# Mutating a nanobody against a GYD domain-containing protein

The target is a GYD domain-containing protein from a Chloroflexota bacterium: MSTRVALIVIGTFKQDWFGLAPVAQSDFVARVGKIADAAGLEPQTGYRLTATPGAFLEVWEGADRTAVDQAVRELQAMGYTRYIDARWLIGEREVGEPKVRASRSTNGPKVRRR

The starting nanobody, numbered sequentially along its chain, is: QVQLQESGGGLVQAGGSLRLSCAASGRTSGIYEMAWFRQTPGKEREFVAAIFWFLPNTLYADSVKGRLTISRGNAKNTVSLQMNVLKPDDTAVYYCAAGQYLPDGNTVYWGQGTQVTVSS

The predicted pose of the binder on its target:
Amino acid sequence: MSTRVALIVIGTFKQDWFGLAPVAQSDFVARVGKIADAAGLEPQTGYRLTATPGAFLEVWEGADRTAVDQAVRELQAMGYTRYIDARWLIGEREVGEPKVRASRSTNGPKVRRR
Amino acid sequence: QVQLQESGGGLVQAGGSLRLSCAASGRTSGIYEMAWFRQTPGKEREFVAAIFWFLPNTLYADSVKGRLTISRGNAKNTVSLQMNVLKPDDTAVYYCAAGQYLPDGNTVYWGQGTQVTVSS
């Protein structure tokens, strides 16, 4: 059983990004996509984060940790962080069963809850 | 090859709304950008909006900012264009386009288009 690996990018676009002409922005995204595709990373979802202008979250998924680690190195080498302040998180798909906890009795003094 | 299928066009009164959708099928690996263009008879296609897959960035033509919204659709390799406060000048054939990465260079695919007609 192979465990898929997620690459989560939490980023904020830097001011220099907004100074790029649209064709230059498109070219940059194409280069990011080339690296991701070569590493077998598939985009899963993306969000604009509302607390900070220009902040975002992207989730990509790949076959294993080695592919993801290589992609991060290549993205950094091509200048990804020139336009994006990025935090990289790597996770494995969770596999597990829900657990049900037993109730407990409170016959004694009041127990604070919350 | 990638096939693009637009839907959602139609006739609407000025001030009304429409939602266009476009789905990519076929060999879709490597799609990194999808966009909407529009064309009126006798004019060249003009850019409307674009969305990127690997960075959540959107681009809009100035003429549509604040009224049209491009977003990723619910299905993989699908985009939507929500069109609000429509004006007669928005009447056009709307084309979906996709940029795909291939080993021998990037390729752009076009849909067949969907008609949007805004009556006064």

Every structure and every effect on binding described here comes from computation, not experiment.

## 1. F52->W

In the binder's CDR2, F52 rests against the target's helical S26 and V29. What does a larger ring do here?

Computed binding hardly changes, so the starting sequence remains the working design. W52 keeps V29 but leaves S26, and its extra bulk seems to add little.

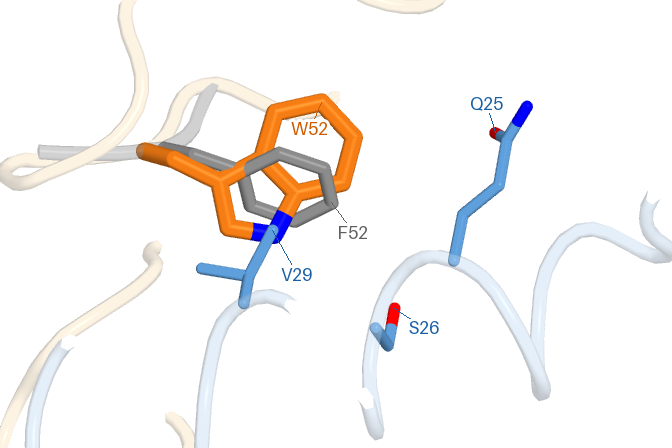
F52->W near target Q25, S26 and V29, with the old side chain gray, the new one orange and target residues blue. Only one of the repeated predictions is pictured each time, with dashes for its possible hydrogen bonds; the text goes by what most predictions agree on, which may be fewer bonds.

## 2. Y101->F + P103->L

In CDR3, Y101 lies on target A30, G33 and K34, while P103 makes no stable contact. What follows from removing a hydroxyl and replacing the proline?

Computed binding goes up sharply, and this becomes the working design. F101 keeps the same partners, L103 grazes target S26, and in a shifted pose binder D104 forms a salt bridge with target K34. The loop may sit better, but this variant cannot apportion the credit.

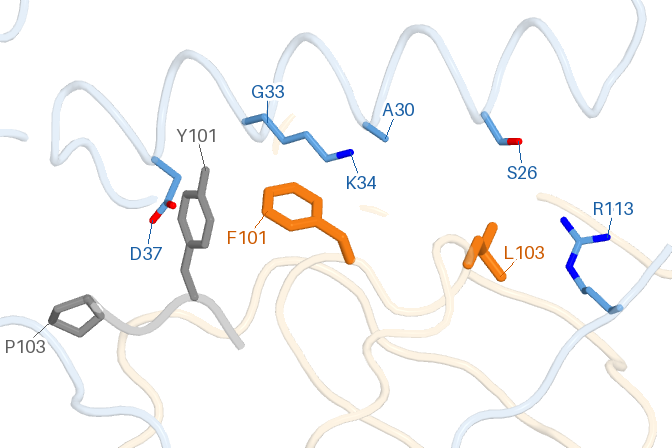
Y101->F + P103->L near target S26, A30, G33 and K34, with the old binder overlaid on the new pose.

## 3. F101->Y + N106->D

Binder F101 covers target A30, G33 and K34, and N106 has no lasting partner. How does CDR3 take a hydroxyl and a negative charge?

Computed binding goes down steeply, and both mutations are dropped. The pose moves, Y101 retains only A30, and D106 finds no partner. Lost helix packing may be responsible, though either mutation could cause it.

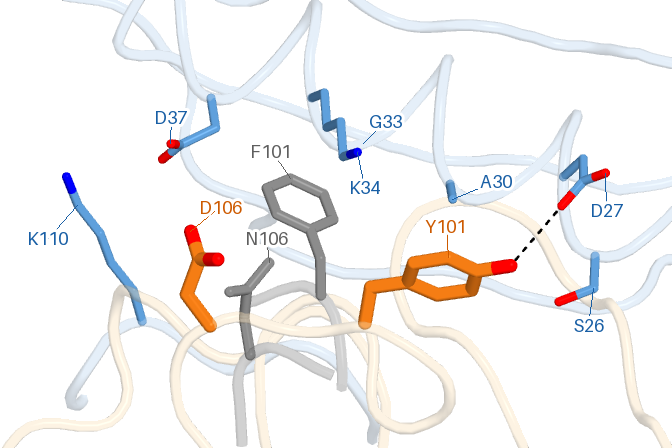
F101->Y + N106->D, shown with target A30, G33, K34 and D37.

## 4. F54->I + L59->F

In CDR2, F54 touches target G33, A36, P43 and W60, and L59 touches target P22. What if ring and branched chain trade places?

Computed binding stays about level, and the working design stands. In a shifted pose, I54 meets target V29, V32 and W60, while F59 adds target Q25. Gains and losses may cancel.

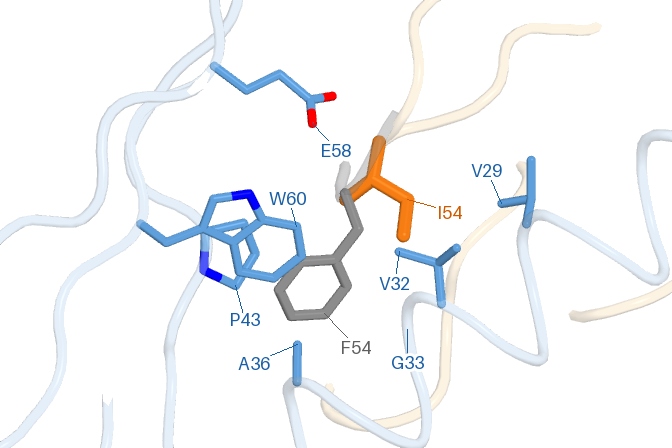
F54->I among target V29, V32, G33, A36, P43 and W60.

## 5. S29->V

In CDR1, S29 hydrogen-bonds to E42 on a target strand. What does a nonpolar side chain change?

Computed binding goes down, so serine stays. Valine cannot make that bond and has no stable contact. The pose also shifts, breaking binder D104's salt bridge with target K34, and both losses probably matter.

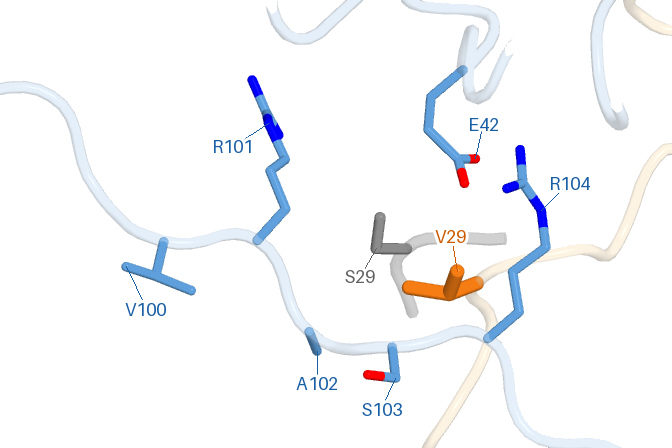
S29->V, shown with target E42 and the stretch from V100 to R104.

## 6. L103->F

Binder L103 only brushes target S26. What does an aromatic ring do at this edge?

Computed binding goes up, and F103 enters the working design. It has no steady target contact, so direct packing does not explain the gain. The effect may be indirect, since binder F52 picks up target G33 and binder F54 adds target L41 and E42.

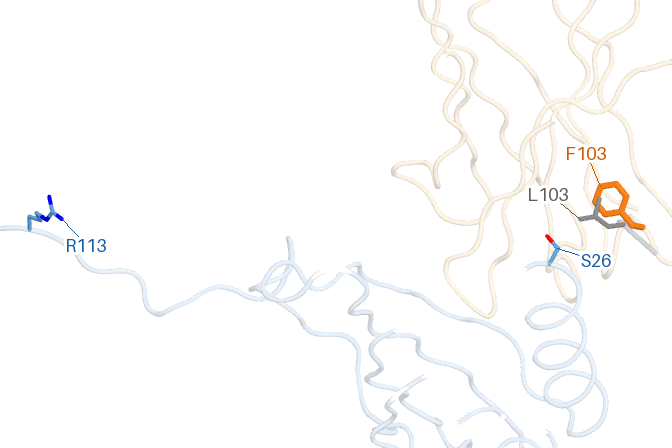
L103->F, shown with target S26 and R113.

## 7. I31->L

In CDR1, I31 makes glancing contact with target P43. Does the position of its branch matter?

Computed binding is essentially unchanged, and isoleucine stays. L31 has no stable partner, suggesting that this side chain contributes little directly.

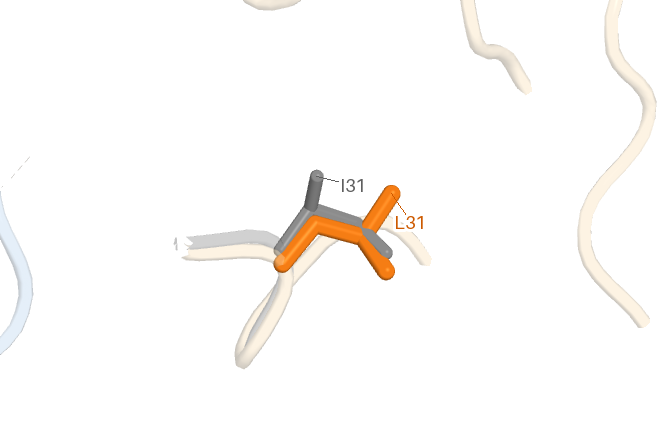
I31->L, with no target residue near enough to draw.

## 8. F54->L

Binder F54 now contacts target G33, A36, L41, E42, P43 and W60, and its backbone hydrogen-bonds to W60. How does leucine compare?

Computed binding goes down heavily, and F54 is retained. No reliable pose emerges. Leucine may span the gap between helix and strands poorly, although isoleucine was tolerated alongside L59->F, so a ring is not essential in every setting.

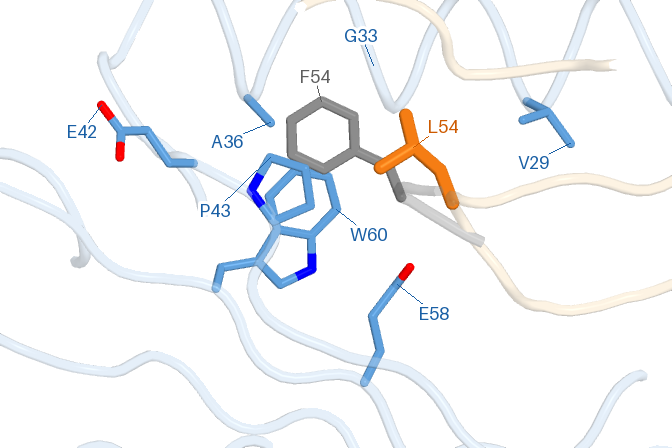
F54->L among target G33, A36, E42, P43 and W60.

## 9. I31->P

Binder I31 is still just skimming target P43. What happens with proline here?

There is a large fall in computed binding, with no dependable pose, and the mutation is discarded. Since leucine was tolerated, the likely cause is proline's constrained backbone, which could distort CDR1 beside binder Y32.

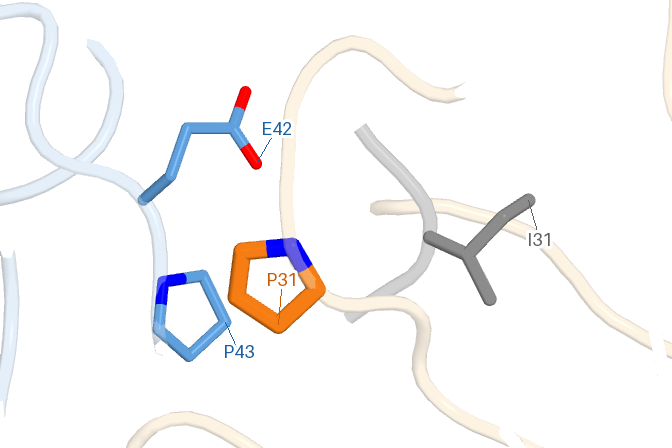
I31->P near target E42 and P43, with the variant overlaid on the earlier design's pose.

## 10. F52->D

Binder F52 lies against target V29 and G33. How does a small acid fare on this helix?

Computed binding goes far down, and F52 stays. The complex cannot be modelled with confidence. Phenylalanine and tryptophan both offer a broad nonpolar face, whereas aspartate would probably bury an unpaired charge.

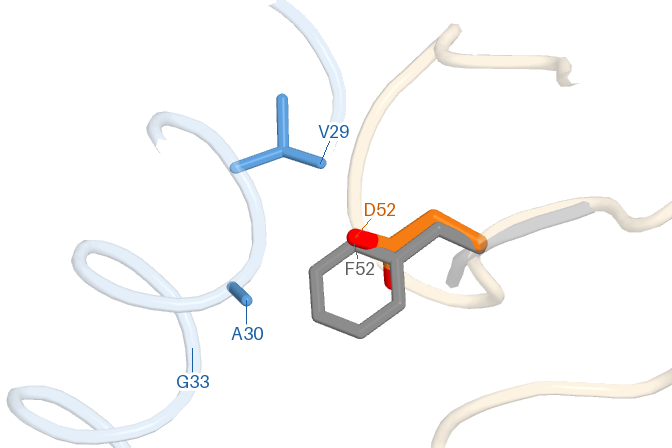
F52->D near target V29, A30 and G33, with the variant overlaid on the earlier design's pose.

## 11. Y32->L

In CDR1, Y32 hydrogen-bonds to target D37 and E42 and lies against both, as well as P43. What does leucine make of this spot?

Computed binding goes down markedly, so tyrosine remains. L32 touches only D37, the pose shifts, and binder S29 and G30 lose their hydrogen bonds to E42. Tyrosine's ring and hydroxyl appear to anchor the loop at this acidic patch.

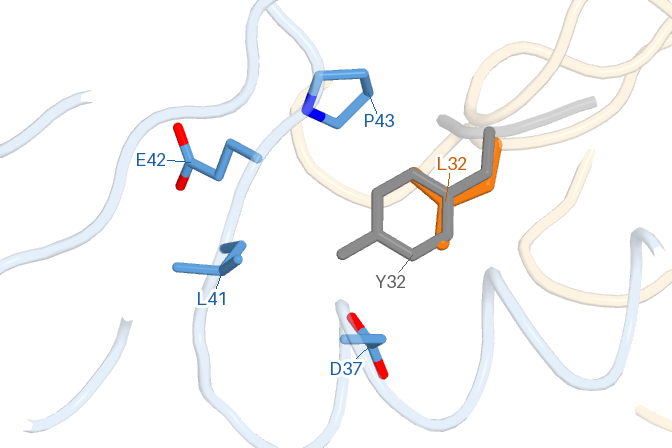
Y32->L beside target D37, L41, E42 and P43.

## 12. F54->L + F101->Y

Binder F54 bridges the target's helix and strands, while F101 rests on target G33 and K34. How do these mutations behave together?

Computed binding goes down by a wide margin, and neither is kept. In the altered pose, L54 holds only target P43 and W60, and Y101 slides to target V23, S26, D27 and A30. F54->L was already costly alone and could account for the drop.

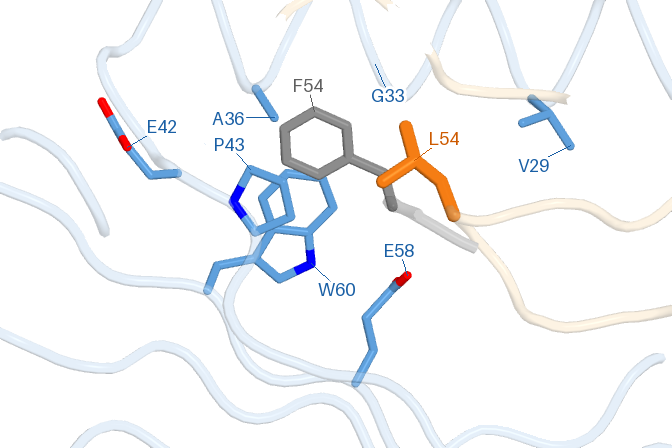
F54->L, shown with target G33, A36, E42, P43 and W60.

## 13. F101->I

The ring of binder F101 covers target G33 and K34. What does a branched hydrophobic residue do instead?

The variant is set aside, as computed binding goes down sharply. I101 merely grazes target S26, and the shifted CDR1 loses its hydrogen bonds to target E42. A flat ring probably suits the helix surface left open by glycine.

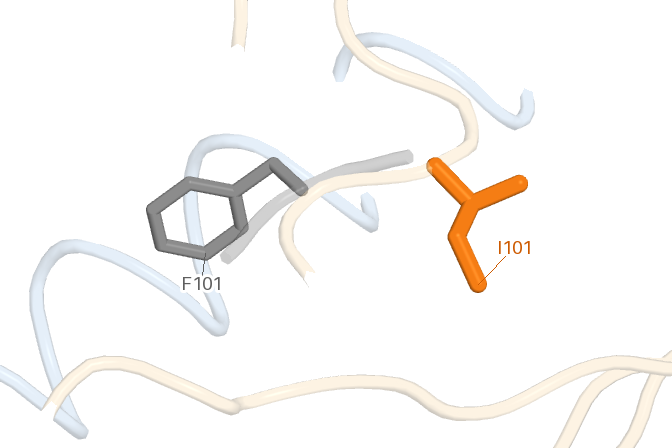
F101->I, with the old binder overlaid on the new pose and no target residue close enough to draw.

## 14. Q100->K

In CDR3, Q100 lightly touches target D37. What does a positive charge do here?

Computed binding goes up, and K100 joins the working design. Lysine lies along D37 and forms a salt bridge with it. That pairing likely outweighs losses elsewhere, including binder S29's hydrogen bond to target E42.

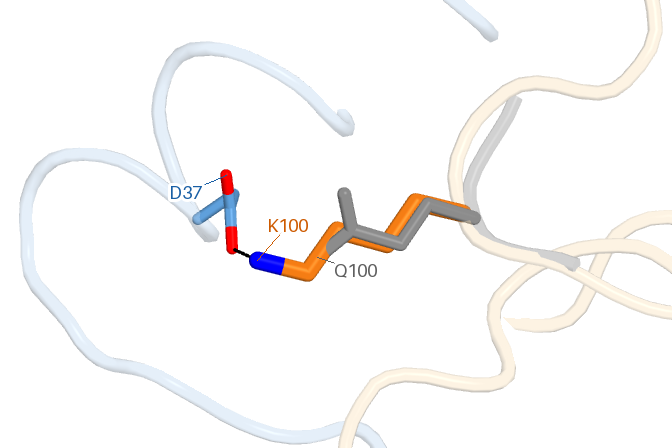
Q100->K beside target D37.

## 15. L55->F

In CDR2, L55 sits in a hydrophobic pocket formed by target V29, V32, F56, Y80 and I84. How does the pocket respond to a ring?

Computed binding goes down a long way, and leucine is kept. F55 reaches target F13, W17 and F28 but leaves V32 and F56, while binder F52 and L59 lose target S26 and P22, respectively. The bulkier residue may seat CDR2 less well despite its new contacts.

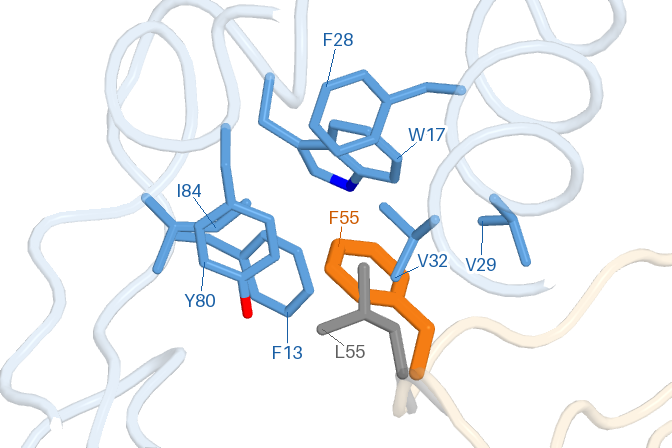
L55->F among target F13, W17, F28, V29, V32, Y80 and I84.

## 16. S29->Y

Binder S29 now has only marginal contact with target E42. What does tyrosine bring?

Computed binding holds roughly steady, so the working design is unchanged. Y29 rests on E42 without evident benefit. Unlike the earlier valine, it replaces a serine that had already lost its hydrogen bond, which may explain the tolerance.

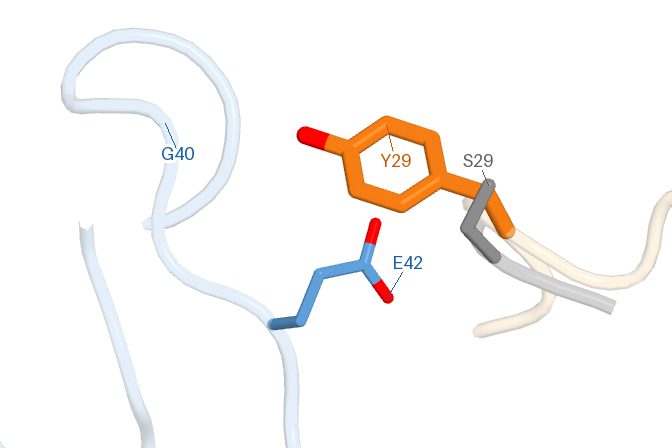
S29->Y near target G40 and E42.

## 17. F101->Y

Binder F101 still lies on target G33 and K34. What does the hydroxyl do on its own?

Computed binding goes down, and phenylalanine stays. Y101 keeps both contacts and adds hydrogen bonds to target D37 and the backbone of G33, so the contacts do not explain the loss. Those bonds may not repay the cost of stripping water from the hydroxyl.

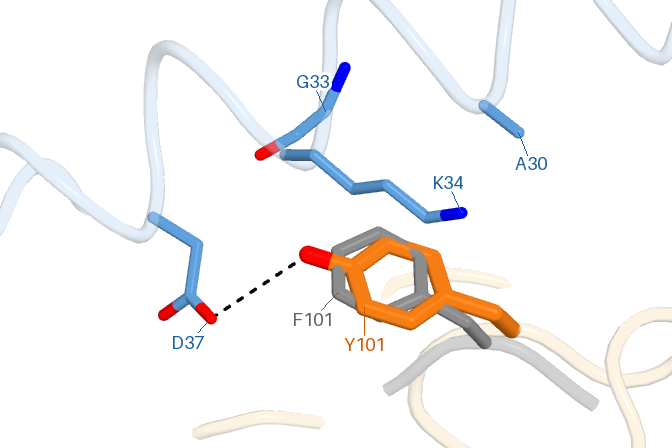
F101->Y beside target A30, G33, K34 and D37.

## What the target wants

The best design comes from variant 14 and carries Q100->K + Y101->F + P103->F. Its computed binding is far above the starting nanobody's, and its interface is modelled with confidence.

Its sequence is: QVQLQESGGGLVQAGGSLRLSCAASGRTSGIYEMAWFRQTPGKEREFVAAIFWFLPNTLYADSVKGRLTISRGNAKNTVSLQMNVLKPDDTAVYYCAAGKFLFDGNTVYWGQGTQVTVSS

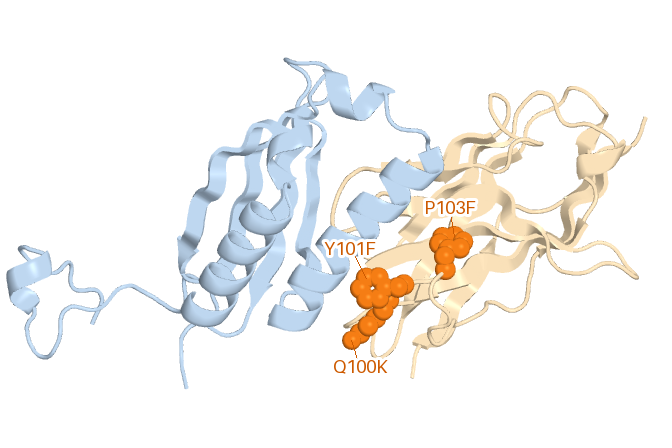
The final complex, with the target pale blue, the binder pale orange and side chains that differ from the start as orange spheres.

The predictions favor a hydrophobic CDR2 core: an aromatic at binder position 52 against target V29, phenylalanine at 54 between helix and strands, and leucine at 55 in the pocket by target Y80 and I84. In CDR3, they favor phenylalanine at 101 over target G33 and K34, and, for less clear reasons, at 103.

Around this core, they favor complementary polar groups. Binder Y32 hydrogen-bonds to target D37 and E42, and binder K100 pairs with D37. Binder D104 and R72 form salt bridges with target K34 and E58, though neither was mutated.

The predictions argue against proline at binder position 31, aspartate at 52, leucine at 32 or 54, phenylalanine at 55, and isoleucine or tyrosine at 101. Valine at 29 is also disfavored when it displaces a hydrogen bond to target E42.